The binder covers a largely helical surface of its target, an HTH marR-type domain-containing protein, where nonpolar patches lie among charged side chains and short loops. The binder is a 66-residue miniprotein with three helices. All structures and outcomes here are computed, and none has been checked by experiment.

Target sequence: MPNTFVTNPSFFKLDATLKRIRNYWQKTFDIHKVDITVDQWLLIENLYKHKKITHNELAKLTSKDITTVSRIIELLVKKELVLREGSPQDRRKVFLQLTVKGADKYKEARPLVLEMRKTGWNHLTEDDFQELTRILDVIYNNVPDEVTLTKQVSEDK

Starting binder: QSLSPEERAELRRFLLGVLEFLLFFFGEKAAAGANESVTDEDFDDPRDAEAARTYRKTVRAVRRLQ

This is the structural model for those sequences.
Amino acid sequence: MPNTFVTNPSFFKLDATLKRIRNYWQKTFDIHKVDITVDQWLLIENLYKHKKITHNELAKLTSKDITTVSRIIELLVKKELVLREGSPQDRRKVFLQLTVKGADKYKEARPLVLEMRKTGWNHLTEDDFQELTRILDVIYNNVPDEVTLTKQVSEDK
Amino acid sequence: QSLSPEERAELRRFLLGVLEFLLFFFGEKAAAGANESVTDEDFDDPRDAEAARTYRKTVRAVRRLQ
């Protein structure tokens, strides 16, 4: 069947491209002895920007499920890059923040991340980015909302 | 024509790949789009604002396909 996800040429290309990008980033971190994973970097970057946020907020920002975020945060706490702090206003609320060591790790890794992003855009133009955005807008507009999906199923019966 | 369960799953996986792409290239700027309160005025660079809008639209589309 031409619609299997893994064998679809466009999905295969995107998936393969993302795997190559992730491997490139991880190898770069390893070569420079940054001693974090790509997934750890994504959380550190958001914690640096937002200063103090909850696990739920971080999960929303990164589109990861809460158990994945909690597992990565536990590793970052063990590395002394992140700490947990209770809220004075609500003792049930736990905030995550970078330690001094965590903020230093962000600053150490950031120039590498900026260069890797620049390399990823090599030979691409502003017109290429605009065309990608246009194509995505077309795709988004074709995705039926929940009300539309329910109506289509009912009308087909 | 309605989407089959297989077509829905395929499109959902594609859109999750788009989210990962945006996180790689725009980082926390794109991720800020997950906060519905964020507007274009929160960005200095129009490209970052566009990335955040794209992220938000993609998150909404993924949710519709569950």

Each variant changes the binder and is compared with the incumbent, the best design up to that point.

## Position 10

Q: The binder's E10, in helix 1, rests against the target's F11. What would you expect from E10Q?

A: Expect stronger binding, according to the prediction. Q10 lies against the target's V6, and a neutral amide probably suits this nonpolar neighborhood better than a charged carboxylate. The variant becomes the incumbent.

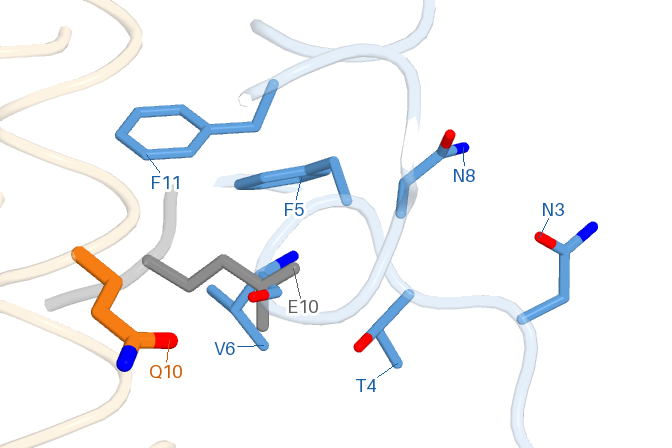
E10Q near the target's F5, V6 and F11, with the old side chain gray, the new one orange and target residues blue. Each close-up shows one of several predicted models, with close polar atoms joined by dashes; only those that persist from model to model count as bonds in the text.

## Positions 23, 54 and 63

Q: L23 in helix 1 touches the target's T62 and makes a backbone hydrogen bond to its R117. In helix 3, T54 grazes the target's T133 and L136, while R63 has no steady partner. What does L23I+T54I+R63E do to predicted affinity?

A: It lowers it, so the incumbent stays. I23 adds the target's L42, I54 settles against T133 and L136, and E63 remains unengaged. However, the binder's E50 loses a hydrogen bond to T133 and sits near the target's like-charged D137. That may outweigh the added packing, though no single change can be blamed.

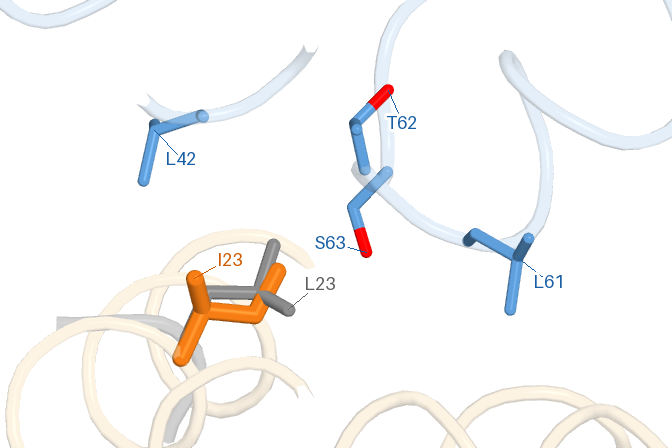
L23I beside the target's L42, L61, T62 and S63.

## Position 65

Q: L65, near the end of helix 3, leans on the target's V143. Would L65F be a gain or a loss for predicted binding?

A: A large loss, and the change is dropped. The variant has no reliable bound arrangement, so its contacts cannot be read. The rigid ring may simply not fit where leucine does.

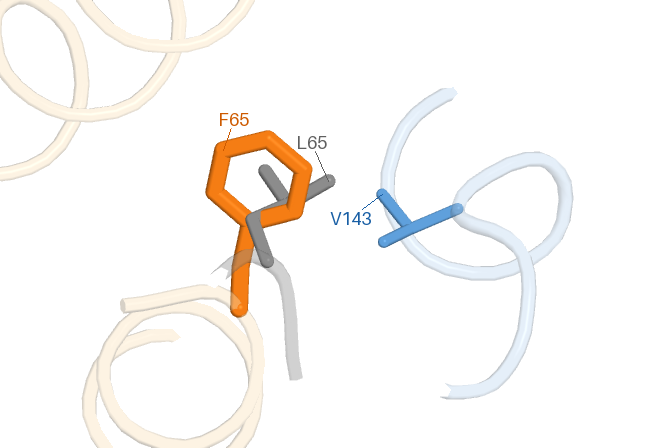
L65F laid onto the incumbent's pose, beside the target's V143.

## Position 14

Q: F14 in helix 1 nestles among the target's F11, L14 and I139. Is the target predicted to be held less tightly after F14R?

A: Yes, far less tightly, and F14 stays. No convincing complex emerges. Arginine would put a charge into an oily patch, where shedding its water is likely to be costly.

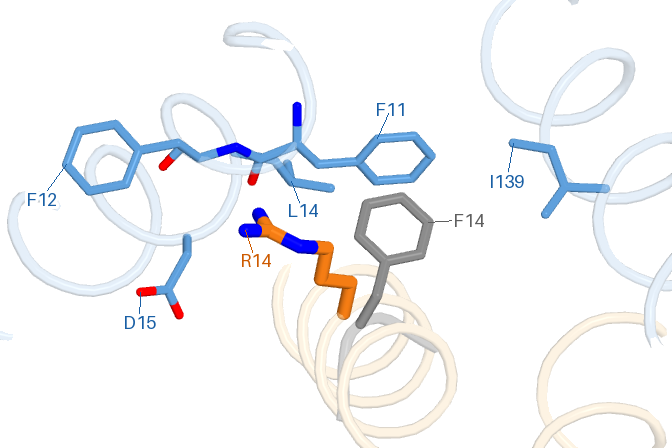
F14R among the target's F11, L14, D15 and I139.

## Position 28

Q: E28 in helix 2 lies against the target's E45 and K49. What would you expect from E28K?

A: Expect much weaker binding in the model, which cannot place this variant with confidence. Although lysine might seem a partner for E45, it would also bring a positive charge close to K49, which may matter more. E28 is kept.

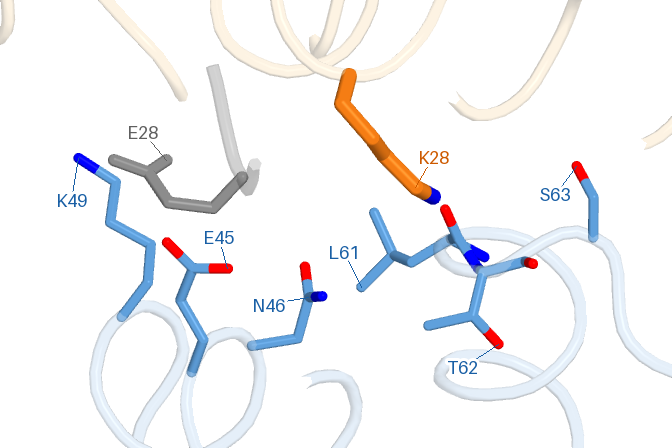
E28K laid onto the incumbent's pose, near the target's E45, N46 and K49.

## Positions 24, 57 and 58

Q: F24 in helix 1 contacts the target's L18, I21, R22, W25 and V38, with a backbone hydrogen bond to R117. In helix 3, K57 forms a salt bridge with the target's D137 and touches Y140, while T58 makes no lasting contact. What does F24L+K57R+T58I do to predicted affinity?

A: It raises it, and all three changes are carried forward. L24 keeps just W25 and the backbone bond, R57 retains lysine's partners, and I58 brushes the target's L136 and Y140. The binder's E20, F25 and R47 gain packing against the target's R22, R117 and F129, respectively. Perhaps the helices seat better, but the credit belongs to the set.

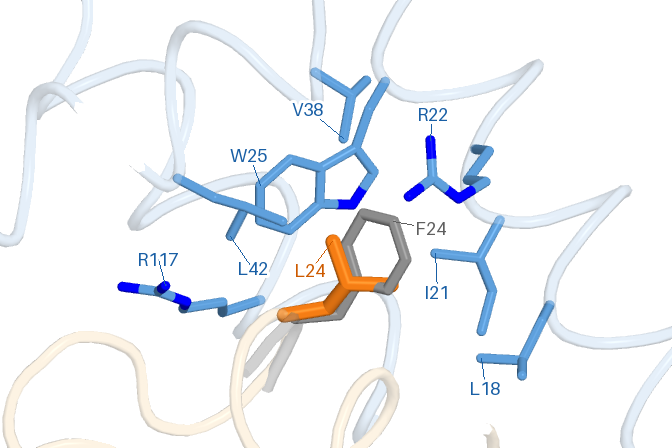
F24L amid the target's L18, I21, R22, W25 and V38.

## Position 59

Q: V59 in helix 3 only skims the target's S63. Would V59Q be a gain or a loss for predicted binding?

A: A gain, making this the incumbent. Q59 hydrogen-bonds to S63 and to the backbone of the target's K60. The binder's A34 also gains a backbone bond to K60, and its Y55 meets the target's L61. The longer, polar side chain appears to satisfy groups that valine cannot.

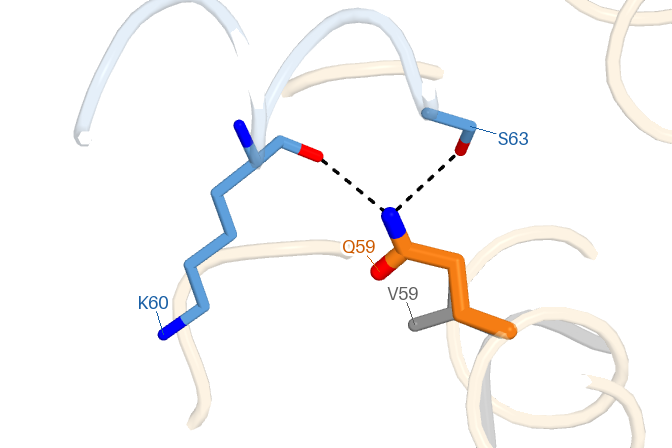
V59Q next to the target's K60 and S63.

## Position 64

Q: R64 in helix 3 lies along the target's D145 and E146. Is the target predicted to be held less tightly after R64S?

A: No, about equally tightly, and the incumbent stands. S64 only grazes the target's V143 and P144, while the binder's E7 and F14 pick up the target's V6 and F5. Either arginine contributes little despite its acidic neighbors, or those distant contacts compensate.

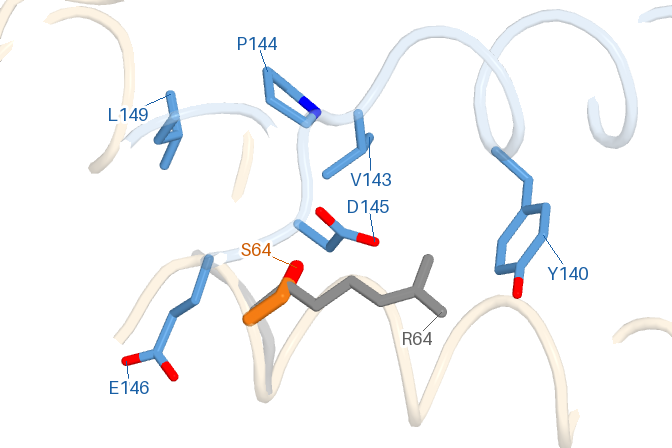
R64S near the target's V143, P144, D145 and E146.

## Position 58

Q: I58 in helix 3 is in light contact with the target's L136 and Y140. What would you expect from I58R?

A: Expect far weaker predicted binding, with no dependable placement of the binder. A lightly touching position is not necessarily roomy, and a long, charged side chain is probably hard to accommodate beside these hydrophobic residues. I58 stays.

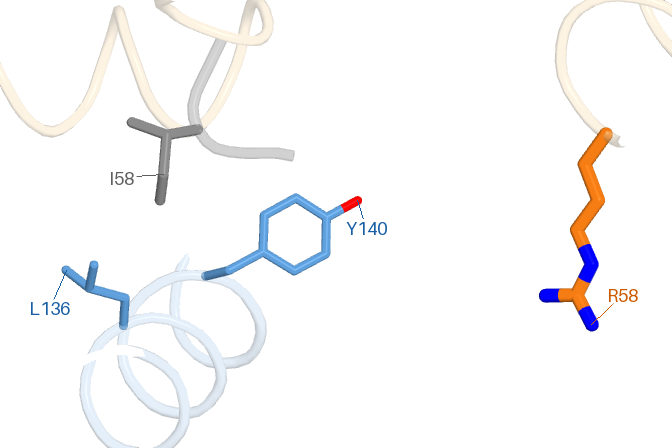
I58R laid onto the incumbent's pose, beside the target's L136 and Y140.

## Position 34

Q: A34 in helix 2 sits against the target's K60 and L61, with a backbone hydrogen bond to K60. What does A34M do to predicted affinity?

A: It lowers it, so alanine remains. M34 touches the same residues but loses the hydrogen bond, and the binder's R47 loses its salt bridge with the target's E126. The extra bulk may hold the backbone away from K60.

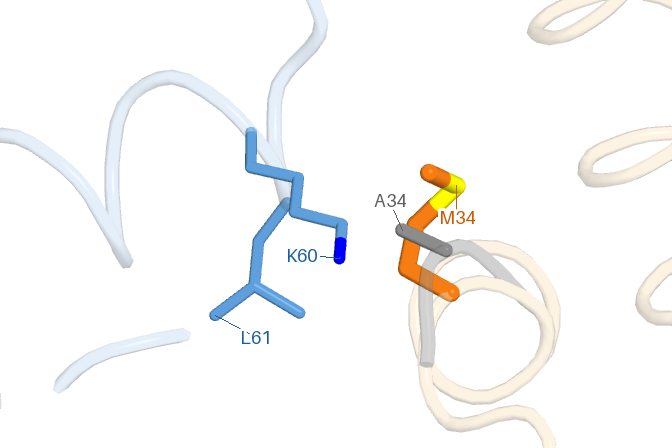
A34M against the target's K60 and L61.

## Positions 23, 24 and 50

Q: In helix 1, L23 touches the target's T62 and L24 its W25, and both make backbone bonds to its R117. E50 in helix 3 meets the target's F129 and T133, close to the like-charged D137. Would L23H+L24F+E50L be a gain or a loss for predicted binding?

A: A large loss, and none is kept. H23 adds the target's L42 and a hydrogen bond to N46, F24 recovers its broad contacts, and L50 removes the charge clash. Yet the binder's F14, E20 and A31 lose packing against the target's I139, R22 and L61. Local gains may come at the expense of the overall fit.

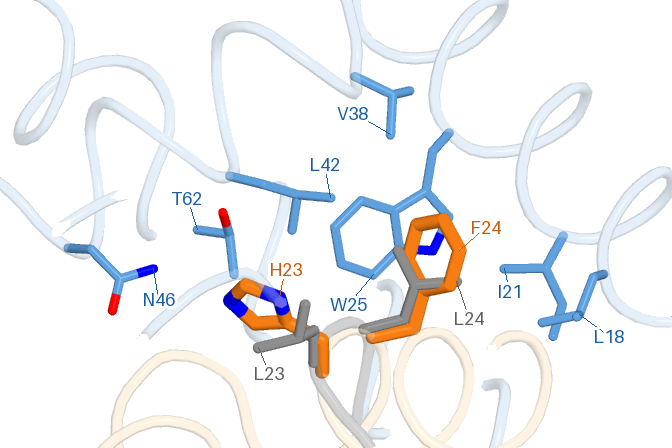
L24F+L23H among the target's L18, W25, L42, N46 and T62.

## Positions 14, 17 and 28

Q: The binder's F14 contacts the target's F11, L14 and I139, its G17 just reaches the target's L14 and L18, and its E28 meets E45 and K49. Is the target predicted to be held less tightly after F14I+G17W+E28H?

A: Yes, less tightly, so the incumbent stays. W17 spreads over the target's L14, D15 and L18, and H28 keeps glutamate's neighbors, but I14 retains only F11. Losing the ring at 14 or the acid at 28 could be responsible, as could the bulk at 17.

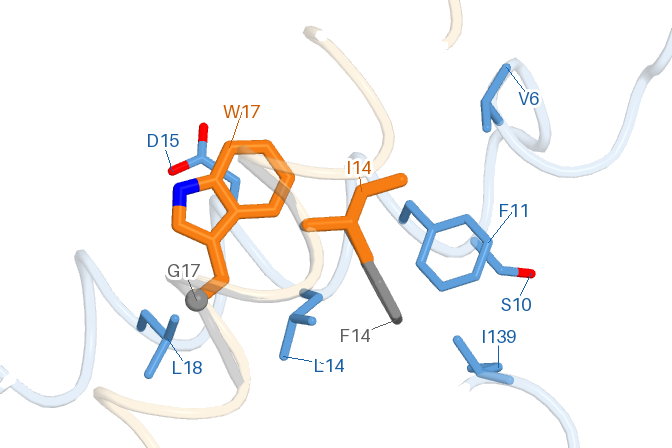
F14I+G17W near the target's F11, L14, D15, L18 and I139.

## Position 50

Q: The binder's E50 rests on the target's F129 and T133, with the acidic D137 nearby. What would you expect from E50R?

A: Expect roughly unchanged binding in the model. R50 keeps F129 and T133, adds the target's Q130 and forms a salt bridge with its E126, while the binder's F14 loses the target's I139. An exposed salt bridge competes with water and may be worth little here. The change is not adopted.

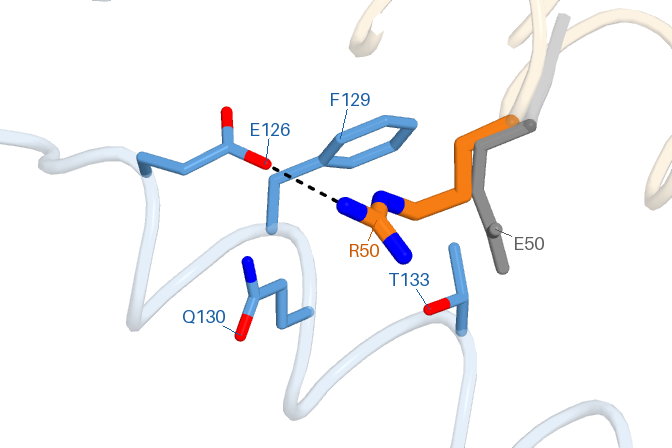
E50R beside the target's E126, F129, Q130 and T133.

## Positions 23, 28 and 58

Q: The binder's L23 meets the target's T62 and R117, its E28 meets E45 and K49, and its I58 brushes L136 and Y140. What does L23F+E28R+I58L do to predicted affinity?

A: It lowers it sharply, leaving no trustworthy complex, and the set is discarded. A positive charge at 28 is a plausible cause given E28K, but the other changes could contribute too.

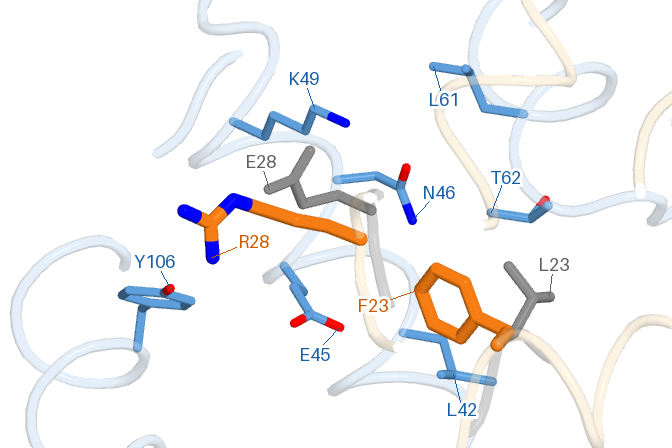
L23F+E28R near the target's L42, E45, K49 and T62.

## Position 28 again

Q: The binder's E28 still lies against the target's E45 and K49. Would E28I be a gain or a loss for predicted binding?

A: A loss, though milder than with lysine, and E28 stays. I28 trades that packing for a backbone hydrogen bond to K49, and the binder's A34 loses its bond to the target's K60. This suggests that glutamate's charge or shape helps position helix 2.

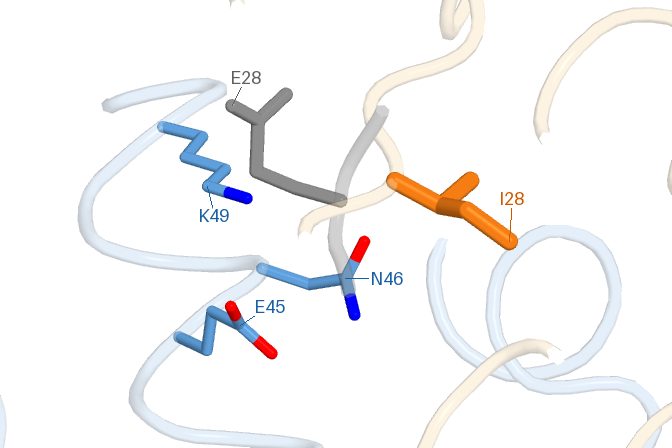
E28I beside the target's E45, N46 and K49.

## Positions 21, 23 and 28

Q: F21 in helix 1 fits against the target's L18, W121 and L132. The binder's L23 meets the target's T62 and R117, and its E28 meets E45 and K49. Is the target predicted to be held less tightly after F21Y+L23I+E28A?

A: Yes, much less tightly, and the incumbent stands. I23 adds the target's L42 and A28 its N46, but Y21 keeps only a faint touch on L18. The hydroxyl may be unwelcome in that nonpolar pocket, although the other changes cloud the explanation.

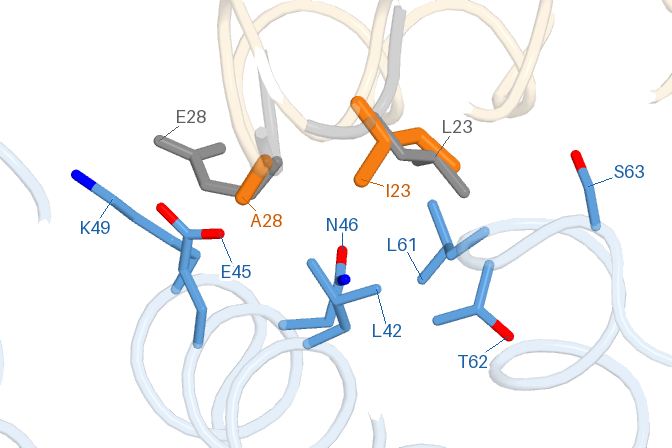
L23I+E28A near the target's L42, E45, N46, K49 and T62.

## Position 57

Q: The binder's R57 forms a salt bridge with the target's D137 and leans on Y140. What would you expect from R57K?

A: Expect about the same predicted binding. Lysine keeps both interactions, so either positive side chain seems to serve. This hints that the earlier gain from F24L+K57R+T58I owes more to the other changes. R57 remains.

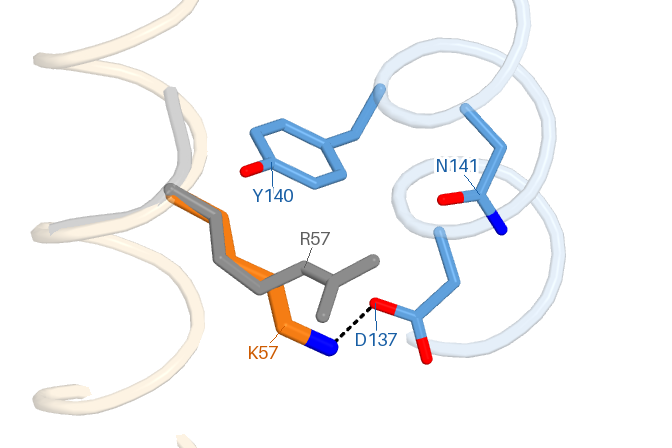
R57K next to the target's D137, Y140 and N141.

## Position 25

Q: F25 in helix 1 contacts the target's I21, R117, G120 and W121. What does F25M do to predicted affinity?

A: Nothing meaningful; it holds steady, and F25 is retained. M25 keeps G120 and W121 but releases I21 and R117, while the binder's L24 gains the target's L42. A flexible hydrophobic side chain can apparently stand in for this ring.

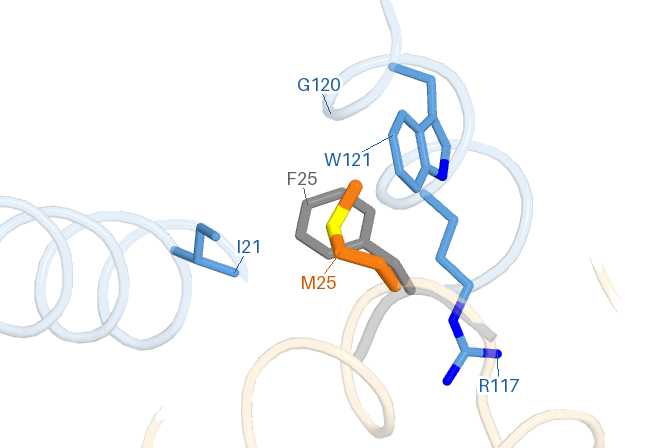
F25M among the target's I21, R117, G120 and W121.

## Position 34 again

Q: The binder's A34 is tucked against the target's K60 and L61, its backbone bonded to K60. Would A34H be a gain or a loss for predicted binding?

A: A loss, so A34 stays. Like methionine, histidine keeps both neighbors but forfeits the hydrogen bond, and the binder's Y55 also loses its packing against L61. Chemically different replacements having the same effect points to size as the likely problem.

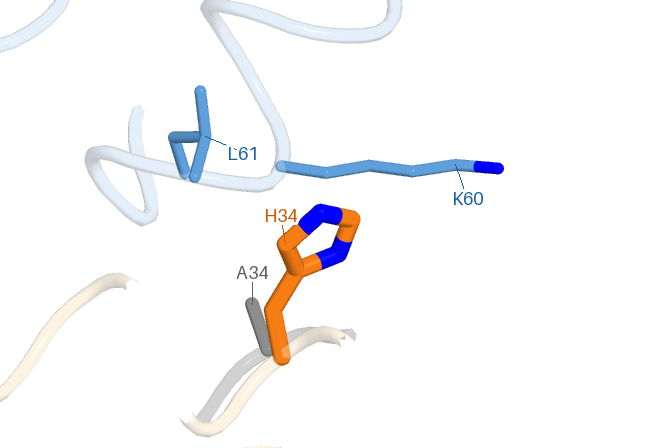
A34H against the target's K60 and L61.

## What the target wants

The best design overall carries E10Q+F24L+K57R+T58I+V59Q. Its modelled interface is confident, and it is predicted to bind far better than the start.

Final binder: QSLSPEERAQLRRFLLGVLEFLLLFFGEKAAAGANESVTDEDFDDPRDAEAARTYRRIQRAVRRLQ

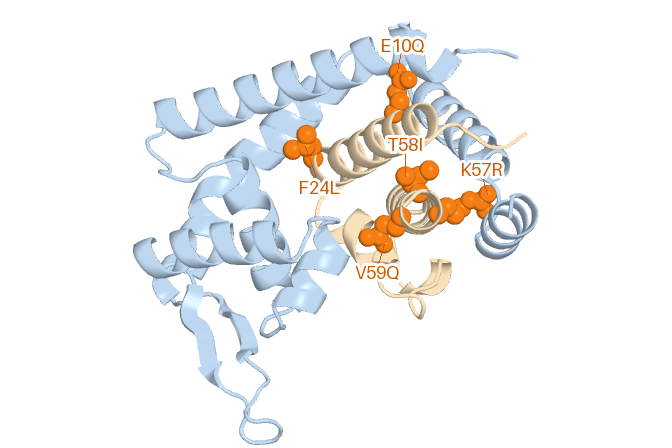
The final complex, with the target pale blue, the binder pale orange and side chains that differ from the start as orange spheres.

The predictions favor a hydrophobic face on helix 1: F14 against the target's F11, L14 and I139, F21 against its L18, W121 and L132, and L24, F25 and F26 toward its W25, W121 and F129. Methionine also serves at 25. In helix 3, they favor leucine at 65 against the target's V143, and isoleucine over arginine at 58.

Around these, the predictions favor glutamine at 10 near the target's V6, glutamine at 59 to bond with its K60 and S63, glutamate at 28 beside its K49, and a small alanine at 34. Arginine and lysine pair equally well with the target's D137 from position 57, while 50 and 64 appear more forgiving.

They argue against positive charge at 14, 28 or 58, added bulk at 34, and phenylalanine at 65. Extra contacts alone are a poor guide on this surface, since several variants gain them locally and are still predicted to bind more weakly.